# A nanobody against a loop surface of vibriobactin-specific isochorismatase

The surface that this nanobody covers is made mostly of loops, with a small part of a helix beside them. It belongs to a vibriobactin-specific isochorismatase from Bacilli, of which the sequence used here may be a single domain.

Target sequence: MIWLDKTRYSAFAGTNLAILLKERNIEEVHLVGVCTDICILHTAVDAYNLGISTVIYANAVASFDAAGHDWALRHFEHTLGATVVK

Starting nanobody: QVQLQESGGGLVQAGGSLRLSCAASGRTSSIDAMGWFRQAPGKEREFVAAILWREGITYDADSVKGRFAISRDNAKNTVYLQMNSLKPEDTAVYYCAALVLYYSGGEFKSEKYWGQGTQVTVSS

The predicted pose of the binder on its target:
């Protein structure tokens, strides 16, 4: 298990996550946690920009904002090309 | 189960300050995020601010940015909302909320818990 001390919304921002994934030849990440439309969204966008595939588990992400949550799930699938598992 | 208890509301003049507190009890080790919402009479409940419990990362609504600050005391399972430069339009019932994400029965689940609310009234 690897622990990263993130201080920004994205798990990639200000961490060595991208380096760790590259060293391990990881090309797909699976995202769980909160909030769907904040940290999960910003992490998914960074993964997209790095050419890393993402899988989002719809029942493993959550937000205080139901509309933002629903929008983010659609954005993951339709705009980022992520796999959204229900 | 998580129980939330707000305190610190009251009457304050415009330009003044208040600090709200929300103490969590019960299964507090499972809390992933805490936050504040507010609801003025005749309006929908709106998001104010939230904090990711383990990371300490905060975010807030544009309407309160620069004026309100959310913070936490992990040892006391308590979240705070420091409200500065208060305006009459900040008058509302303020609700504490907690978000719990967990894995049970082979499925991921999420639950949202609410406090009973504390009234904040800002007079002009």
């Amino acid at each position: 298990m690897i622990w990263l001390d993130k201080t920004r919304y994205s798990a990639f921002a200000g961490t060595n996550l991208a380096i760790l994934l590259k060293e391990r030849n990881i090309e797909e990440v699976h995202l769980v946690g909160v909030c769907t439309d904040i940290c999960i969204l910003h992490t998914a966008v960074d993964a997209y920009n790095l050419g890393i595939s993402t899988v989002i588990y719809a029942n493993a992400v959550a937000s205080f904002d139901a509309a933002g949550h629903d929008w983010a799930l659609r954005h993951f699938e339709h705009t980022l090309g992520a796999t959204v598992v229900k | 189960q998580v129980q939330l208890q707000e305190s610190g509301g009251g009457l304050v003049q415009a330009g003044g300050s208040l600090r709200l507190s929300c103490a969590a009890s019960g299964r507090t080790s499972s809390i992933d995020a805490m936050g504040w919402f507010r609801q003025a009479p005749g309006k929908e409940r709106e998001f104010v601010a939230a904090i990711l419990w383990r990371e300490g990362i905060t975010y807030d609504a544009d309407s309160v940015k620069g004026r309100f600050a959310i913070s936490r005391d992990n040892a006391k399972n308590t979240v705070y909302l420091q409200m500065n430069s208060l305006k009459p339009e900040d008058t509302a019932v303020y609700y504490c909320a907690a978000l719990v994400l967990y894995y049970s029965g082979g499925e991921f689940k999420s639950e949202k818990y609410w406090g009973q609310g504390t009234q904040v009234t800002v007079s002009s």

Every structure and every change in binding described here is a computed prediction; none is a measurement. Residues are numbered sequentially along each chain, not by an antibody scheme. Each variant is made from the best design so far and compared with it, and its mutations are carried forward only if it improves on that design.

## The surroundings of target V34 and F64

The variant with D to I at position 32, M to E at position 34 and L to K at position 99 has decreased predicted affinity. In the starting binder, D32 in CDR1 rests against target V34, M34 grazes target F64, and L99 in CDR3 lies across target V34, A62, S63 and F64. The variant cannot be placed reliably on the target. New charges near this hydrophobic patch are a plausible cause, although no single mutation can be blamed.

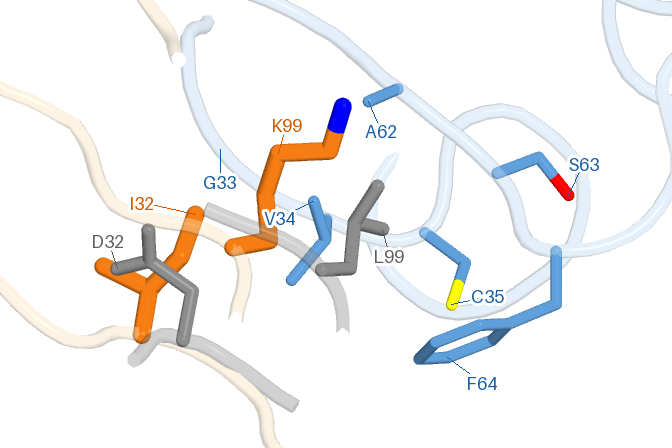
L to K at position 99 and D to I at position 32 are shown near target V34, A62, S63 and F64, with old side chains gray, new ones orange and target residues blue. Only one of the repeated predictions is pictured each time, with dashes for its possible hydrogen bonds; a bond that most other predictions lack is treated as absent in the text.

The binder is next changed from A to Y at position 97, and the predicted outcome is a decline in binding. A97, at the base of CDR3, meets target F64 together with binder A33, F37 and A50. With tyrosine there is no dependable model of the complex, perhaps because its ring needs space that F64 occupies.

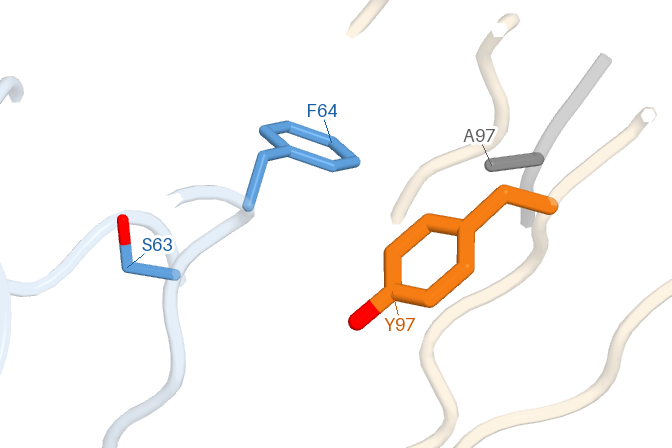
A to Y at position 97 is shown beside target S63 and F64.

Once G to V at position 35, A to K at position 97 and E to Q at position 107 are in the sequence, affinity is expected to be lower. Binder G35 lightly touches the same target F64 that A97 contacts, while E107 brushes target N59. The variant's binding geometry is uncertain. Crowding around F64 would fit both lysine and tyrosine at position 97, but the accompanying mutations may also contribute.

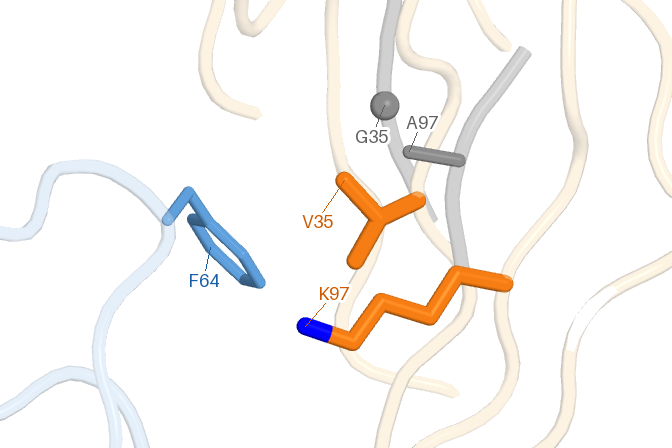
G to V at position 35 and A to K at position 97 are shown with target F64.

The variant with L to I at position 52 is predicted to bind about as strongly as the starting design. In this CDR2 position, either side chain contacts target V34 and C39. The two are hydrophobic and equal in size, so moving the branch point seems to matter little. Leucine stays.

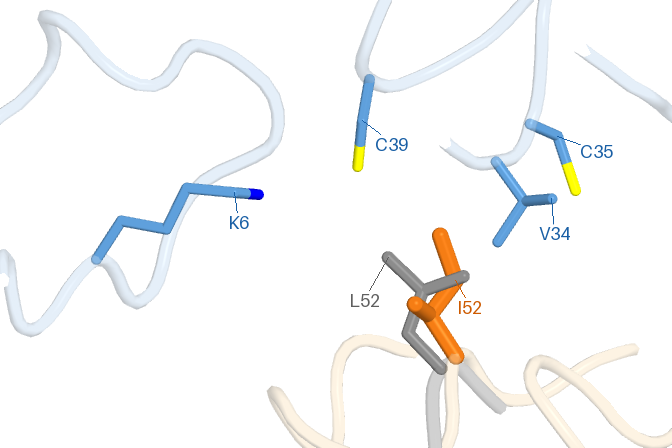
L to I at position 52 is shown among target K6, V34, C35 and C39.

## CDR1 and CDR3 along the target loops

The variant combining L to I at position 101, F to L at position 108 and K to Y at position 109 has reduced computed affinity. Before these CDR3 mutations, L101 lies against target G33, V34 and A60, F108 also meets A60, and K109 just reaches target N59. Afterwards no convincing bound arrangement emerges. Keeping positions 101 and 108 hydrophobic may not be enough to preserve their fit, though their effects cannot be separated from that of the tyrosine.

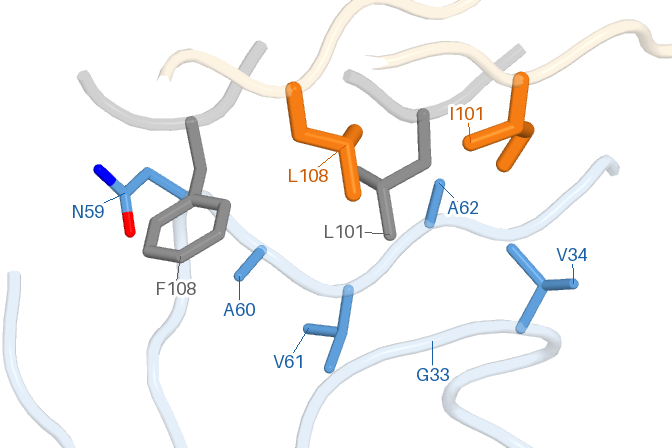
L to I at position 101 and F to L at position 108 are shown near target G33, V34, N59 and A60.

A change from A to R at position 33 brings a decline in predicted binding. The methyl group of binder A33 sits against target F64, whereas the arginine variant has no well-defined placement. A long, charged side chain is probably hard to accommodate beside that ring, and the starting design remains the best so far.

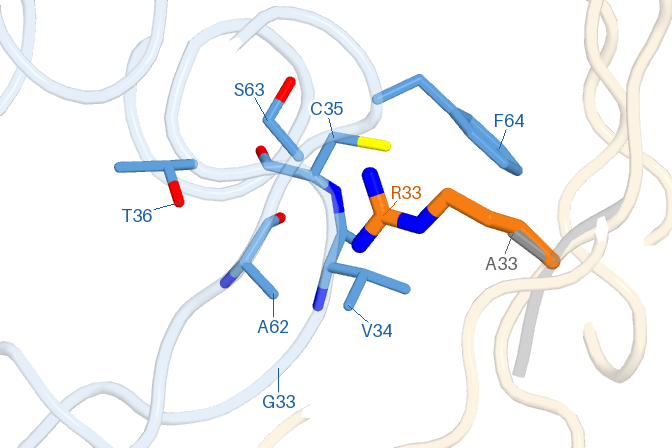
A to R at position 33 is shown near target V34, C35 and F64, with the variant laid onto the earlier design's pose.

Once D to S at position 32 is in the sequence, predicted affinity is higher. Serine touches target V34 as aspartate does, and the contacts change elsewhere. Binder S110 now rests on target A60 and hydrogen bonds to the backbone of target N59, partly through its own backbone. Meanwhile, binder L52 leaves target C39, and L101 leaves target G33 and V34. Removing a negative charge beside a hydrophobic residue may let the binder settle differently. This variant becomes the best design so far.

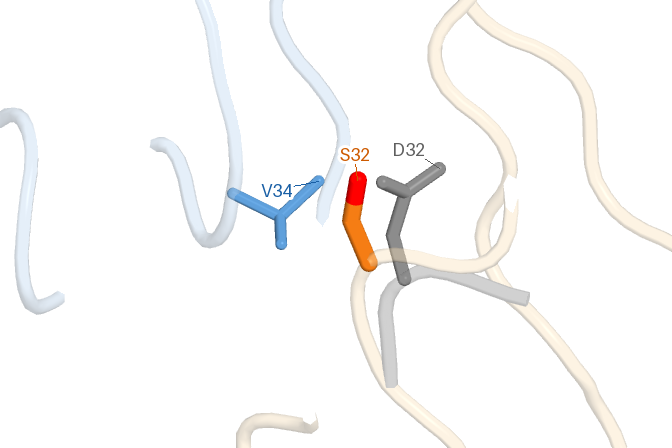
D to S at position 32 is shown against target V34.

The variant with S to R at position 32, T to L at position 58 and A to G at position 98 is expected to bind more strongly. R32 keeps the contact with target V34, possibly through the aliphatic part of its side chain. Position 58 has no persistent target contact before or after, and position 98 only skims target F64 in either form. Elsewhere, binder S110 gains packing against target V61, and binder K112 loses a hydrogen bond to the backbone of target S63. All three mutations are carried forward, though this comparison cannot divide the credit.

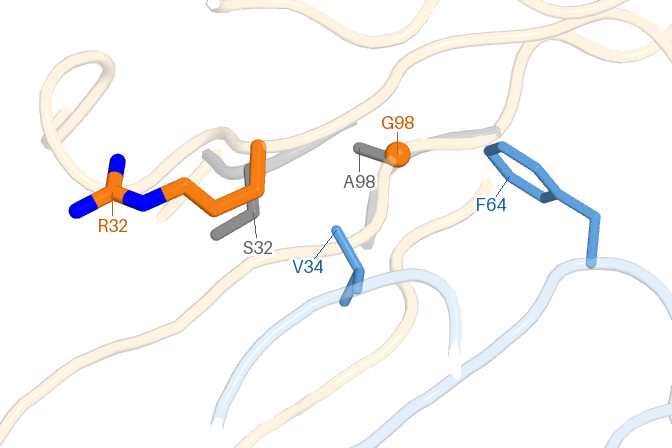
S to R at position 32 and A to G at position 98 are shown with target V34 and F64.

The variant with R to S at position 32 has decreased modelled affinity. Because L58 and G98 remain, this reversal isolates a benefit of arginine in their presence. Both side chains touch target V34, so the contacts do not explain the difference. Serine over aspartate and arginine over serine would fit a preference for more positive charge, but no salt bridge supports that inference. R32 is retained.

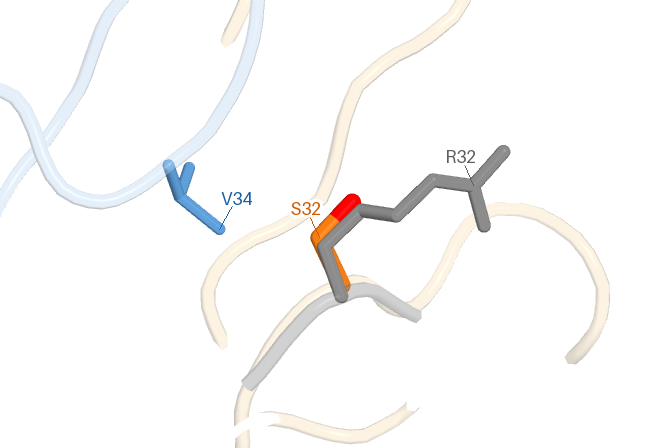
R to S at position 32 is shown next to target V34.

The binder is changed from L to V at position 99, and the outcome is a large decline in predicted binding. Valine still meets target V34 and F64 but gives up leucine's contacts with A62 and S63. Binder L52 also loses target Y9 and S110 loses its packing on target V61, although the hydrogen bond from K112 to target S63 returns. Leucine's extra reach appears to matter for spanning the two target loops and seating the rest of the binder.

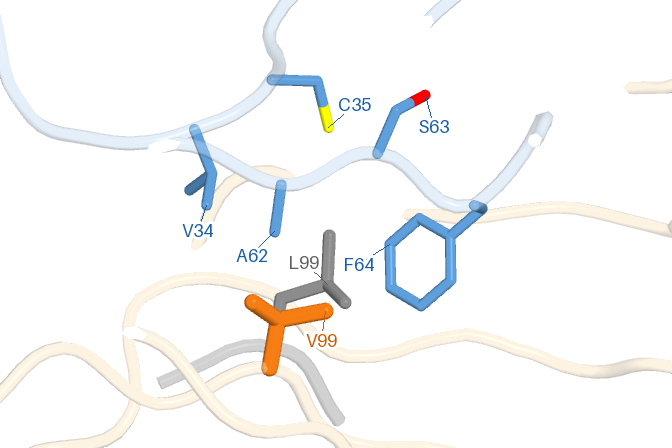
L to V at position 99 is shown among target V34, A62, S63 and F64.

With L to V at position 101 in the sequence, affinity is predicted to be higher. In the best design so far, L101 touches target V32, G33 and A60. Valine keeps only G33, and framework residue F47 of the binder loses contact with target F64. These losses do not account for the gain, though a compact side chain may sit more easily against the exposed backbone of a glycine. V101 is carried forward.

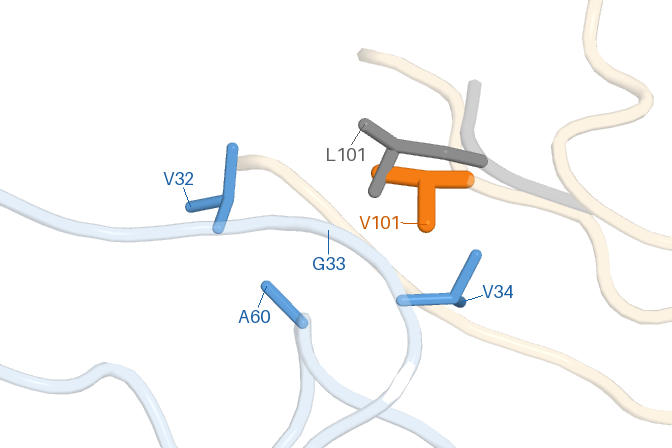
L to V at position 101 is shown with target V32, G33, V34 and A60.

## The CDR2 flank and the backbone of target N59 to V61

The variant with G to N at position 35, E to S at position 55 and Y to L at position 59 is predicted to bind far less strongly. Beforehand, binder G35 lies at the edge of target F64, E55 forms a salt bridge with target K6, and Y59 leans on target I38. The variant yields no trustworthy complex. Serine cannot form that salt bridge, leucine lacks tyrosine's flat ring, and asparagine adds polar bulk near F64; any of these could contribute.

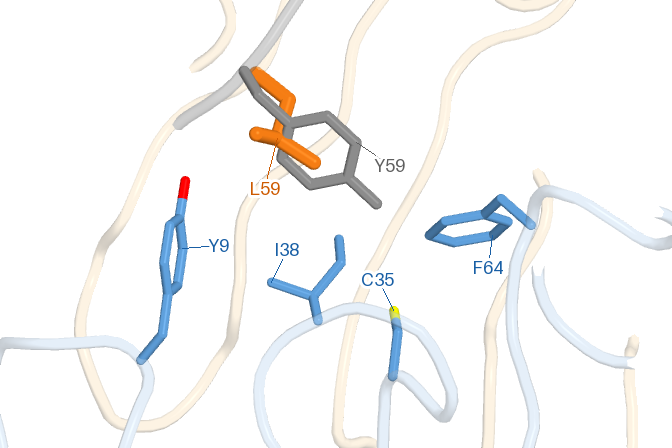
Y to L at position 59 is shown near target Y9, C35, I38 and F64, with the variant laid onto the earlier design's pose.

Computed affinity decreases for the variant with S to T at position 110. This CDR3 serine hydrogen bonds to the backbone of target N59 and V61 while nestling against A60 and V61. Threonine extends the packing to target A62 but loses the hydrogen bonds. Since it also carries a hydroxyl, its extra methyl group probably disturbs the close approach that those bonds require.

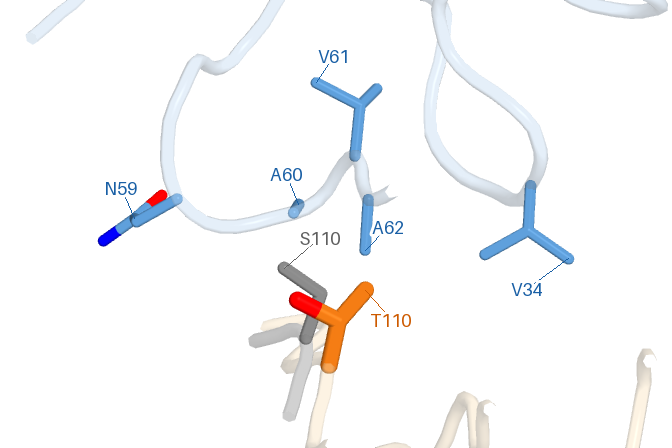
S to T at position 110 is shown along target N59, A60, V61 and A62.

A change from S to W at position 110 produces a steep decline in predicted binding. In place of serine's close fit to target N59, A60 and V61, the variant has no reliable docking at all. Tryptophan is much larger and has no hydroxyl. Together with the threonine result, this suggests that the target backbone leaves little room here for more than serine.

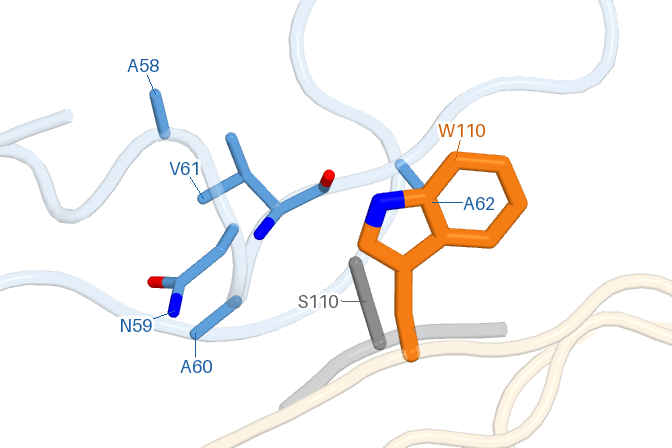
S to W at position 110 is shown beside the target segment from A58 to A62.

Once I to V at position 57 is introduced, expected affinity is lower. Binder I57 in CDR2 lies along target T7, R8 and Y9, whereas valine reaches only Y9. Being one carbon shorter, it probably covers too little of this loop.

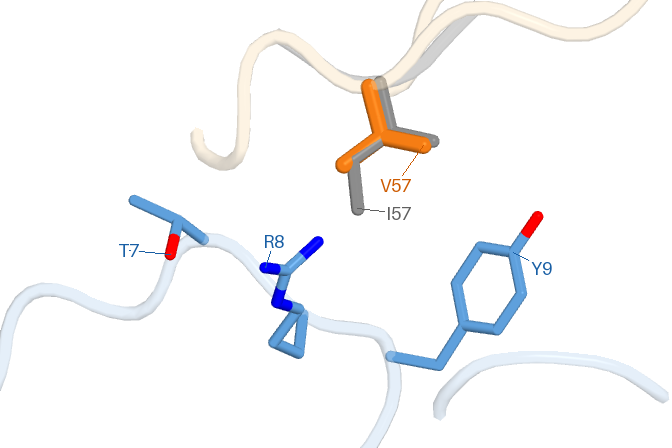
I to V at position 57 is shown against target T7, R8 and Y9.

The variant with A to Q at position 33, I to F at position 57 and G to A at position 98 is modelled as binding much less strongly. Q33 still meets target F64, F57 still covers target T7, R8 and Y9, and position 98 remains marginal to F64. Binder S110 loses its packing against target V61, but the contacts otherwise say little about so large a decline. Each mutation adds bulk, and crowding at position 33 would agree with the arginine result there, although that cause is not isolated.

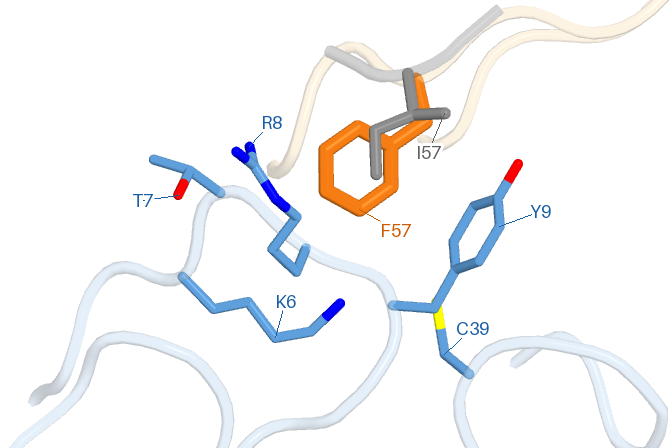
I to F at position 57 is shown near target K6, T7, R8, Y9 and C39.

## The interface as a whole

The best design overall carries D to R at position 32, T to L at position 58, A to G at position 98 and L to V at position 101. Its predicted binding is far better than that of the starting nanobody, and its interface is modelled with confidence.

Final nanobody: QVQLQESGGGLVQAGGSLRLSCAASGRTSSIRAMGWFRQAPGKEREFVAAILWREGILYDADSVKGRFAISRDNAKNTVYLQMNSLKPEDTAVYYCAGLVVYYSGGEFKSEKYWGQGTQVTVSS

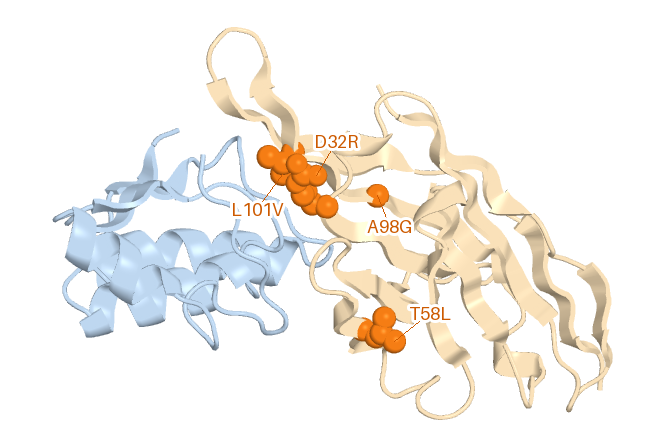
The whole final complex is shown with the target pale blue, the binder pale orange and the side chains that differ from the start as orange spheres.

The predictions favor a binder that surrounds target F64 with small alanines at positions 33, 50 and 97 and the aromatic F37, while leucine at position 99 spans from F64 to target V34. At position 32, arginine is preferred to serine, and serine to aspartate. In CDR3, they favor a compact valine at position 101 against target G33, and a serine at position 110 that hydrogen bonds to the backbone of target N59 and V61.

On the CDR2 side, isoleucine is favored over valine at position 57 for covering target T7 to Y9, while position 52 accepts leucine or isoleucine in the starting background. The best design also keeps E55 paired with target K6 and Y59 against target I38, although their separate contributions, like those of L58 and G98, are unresolved. The predictions argue against bulky or charged side chains at positions 33 and 97, against shortening those at 57 and 99, and against enlarging the serine at 110.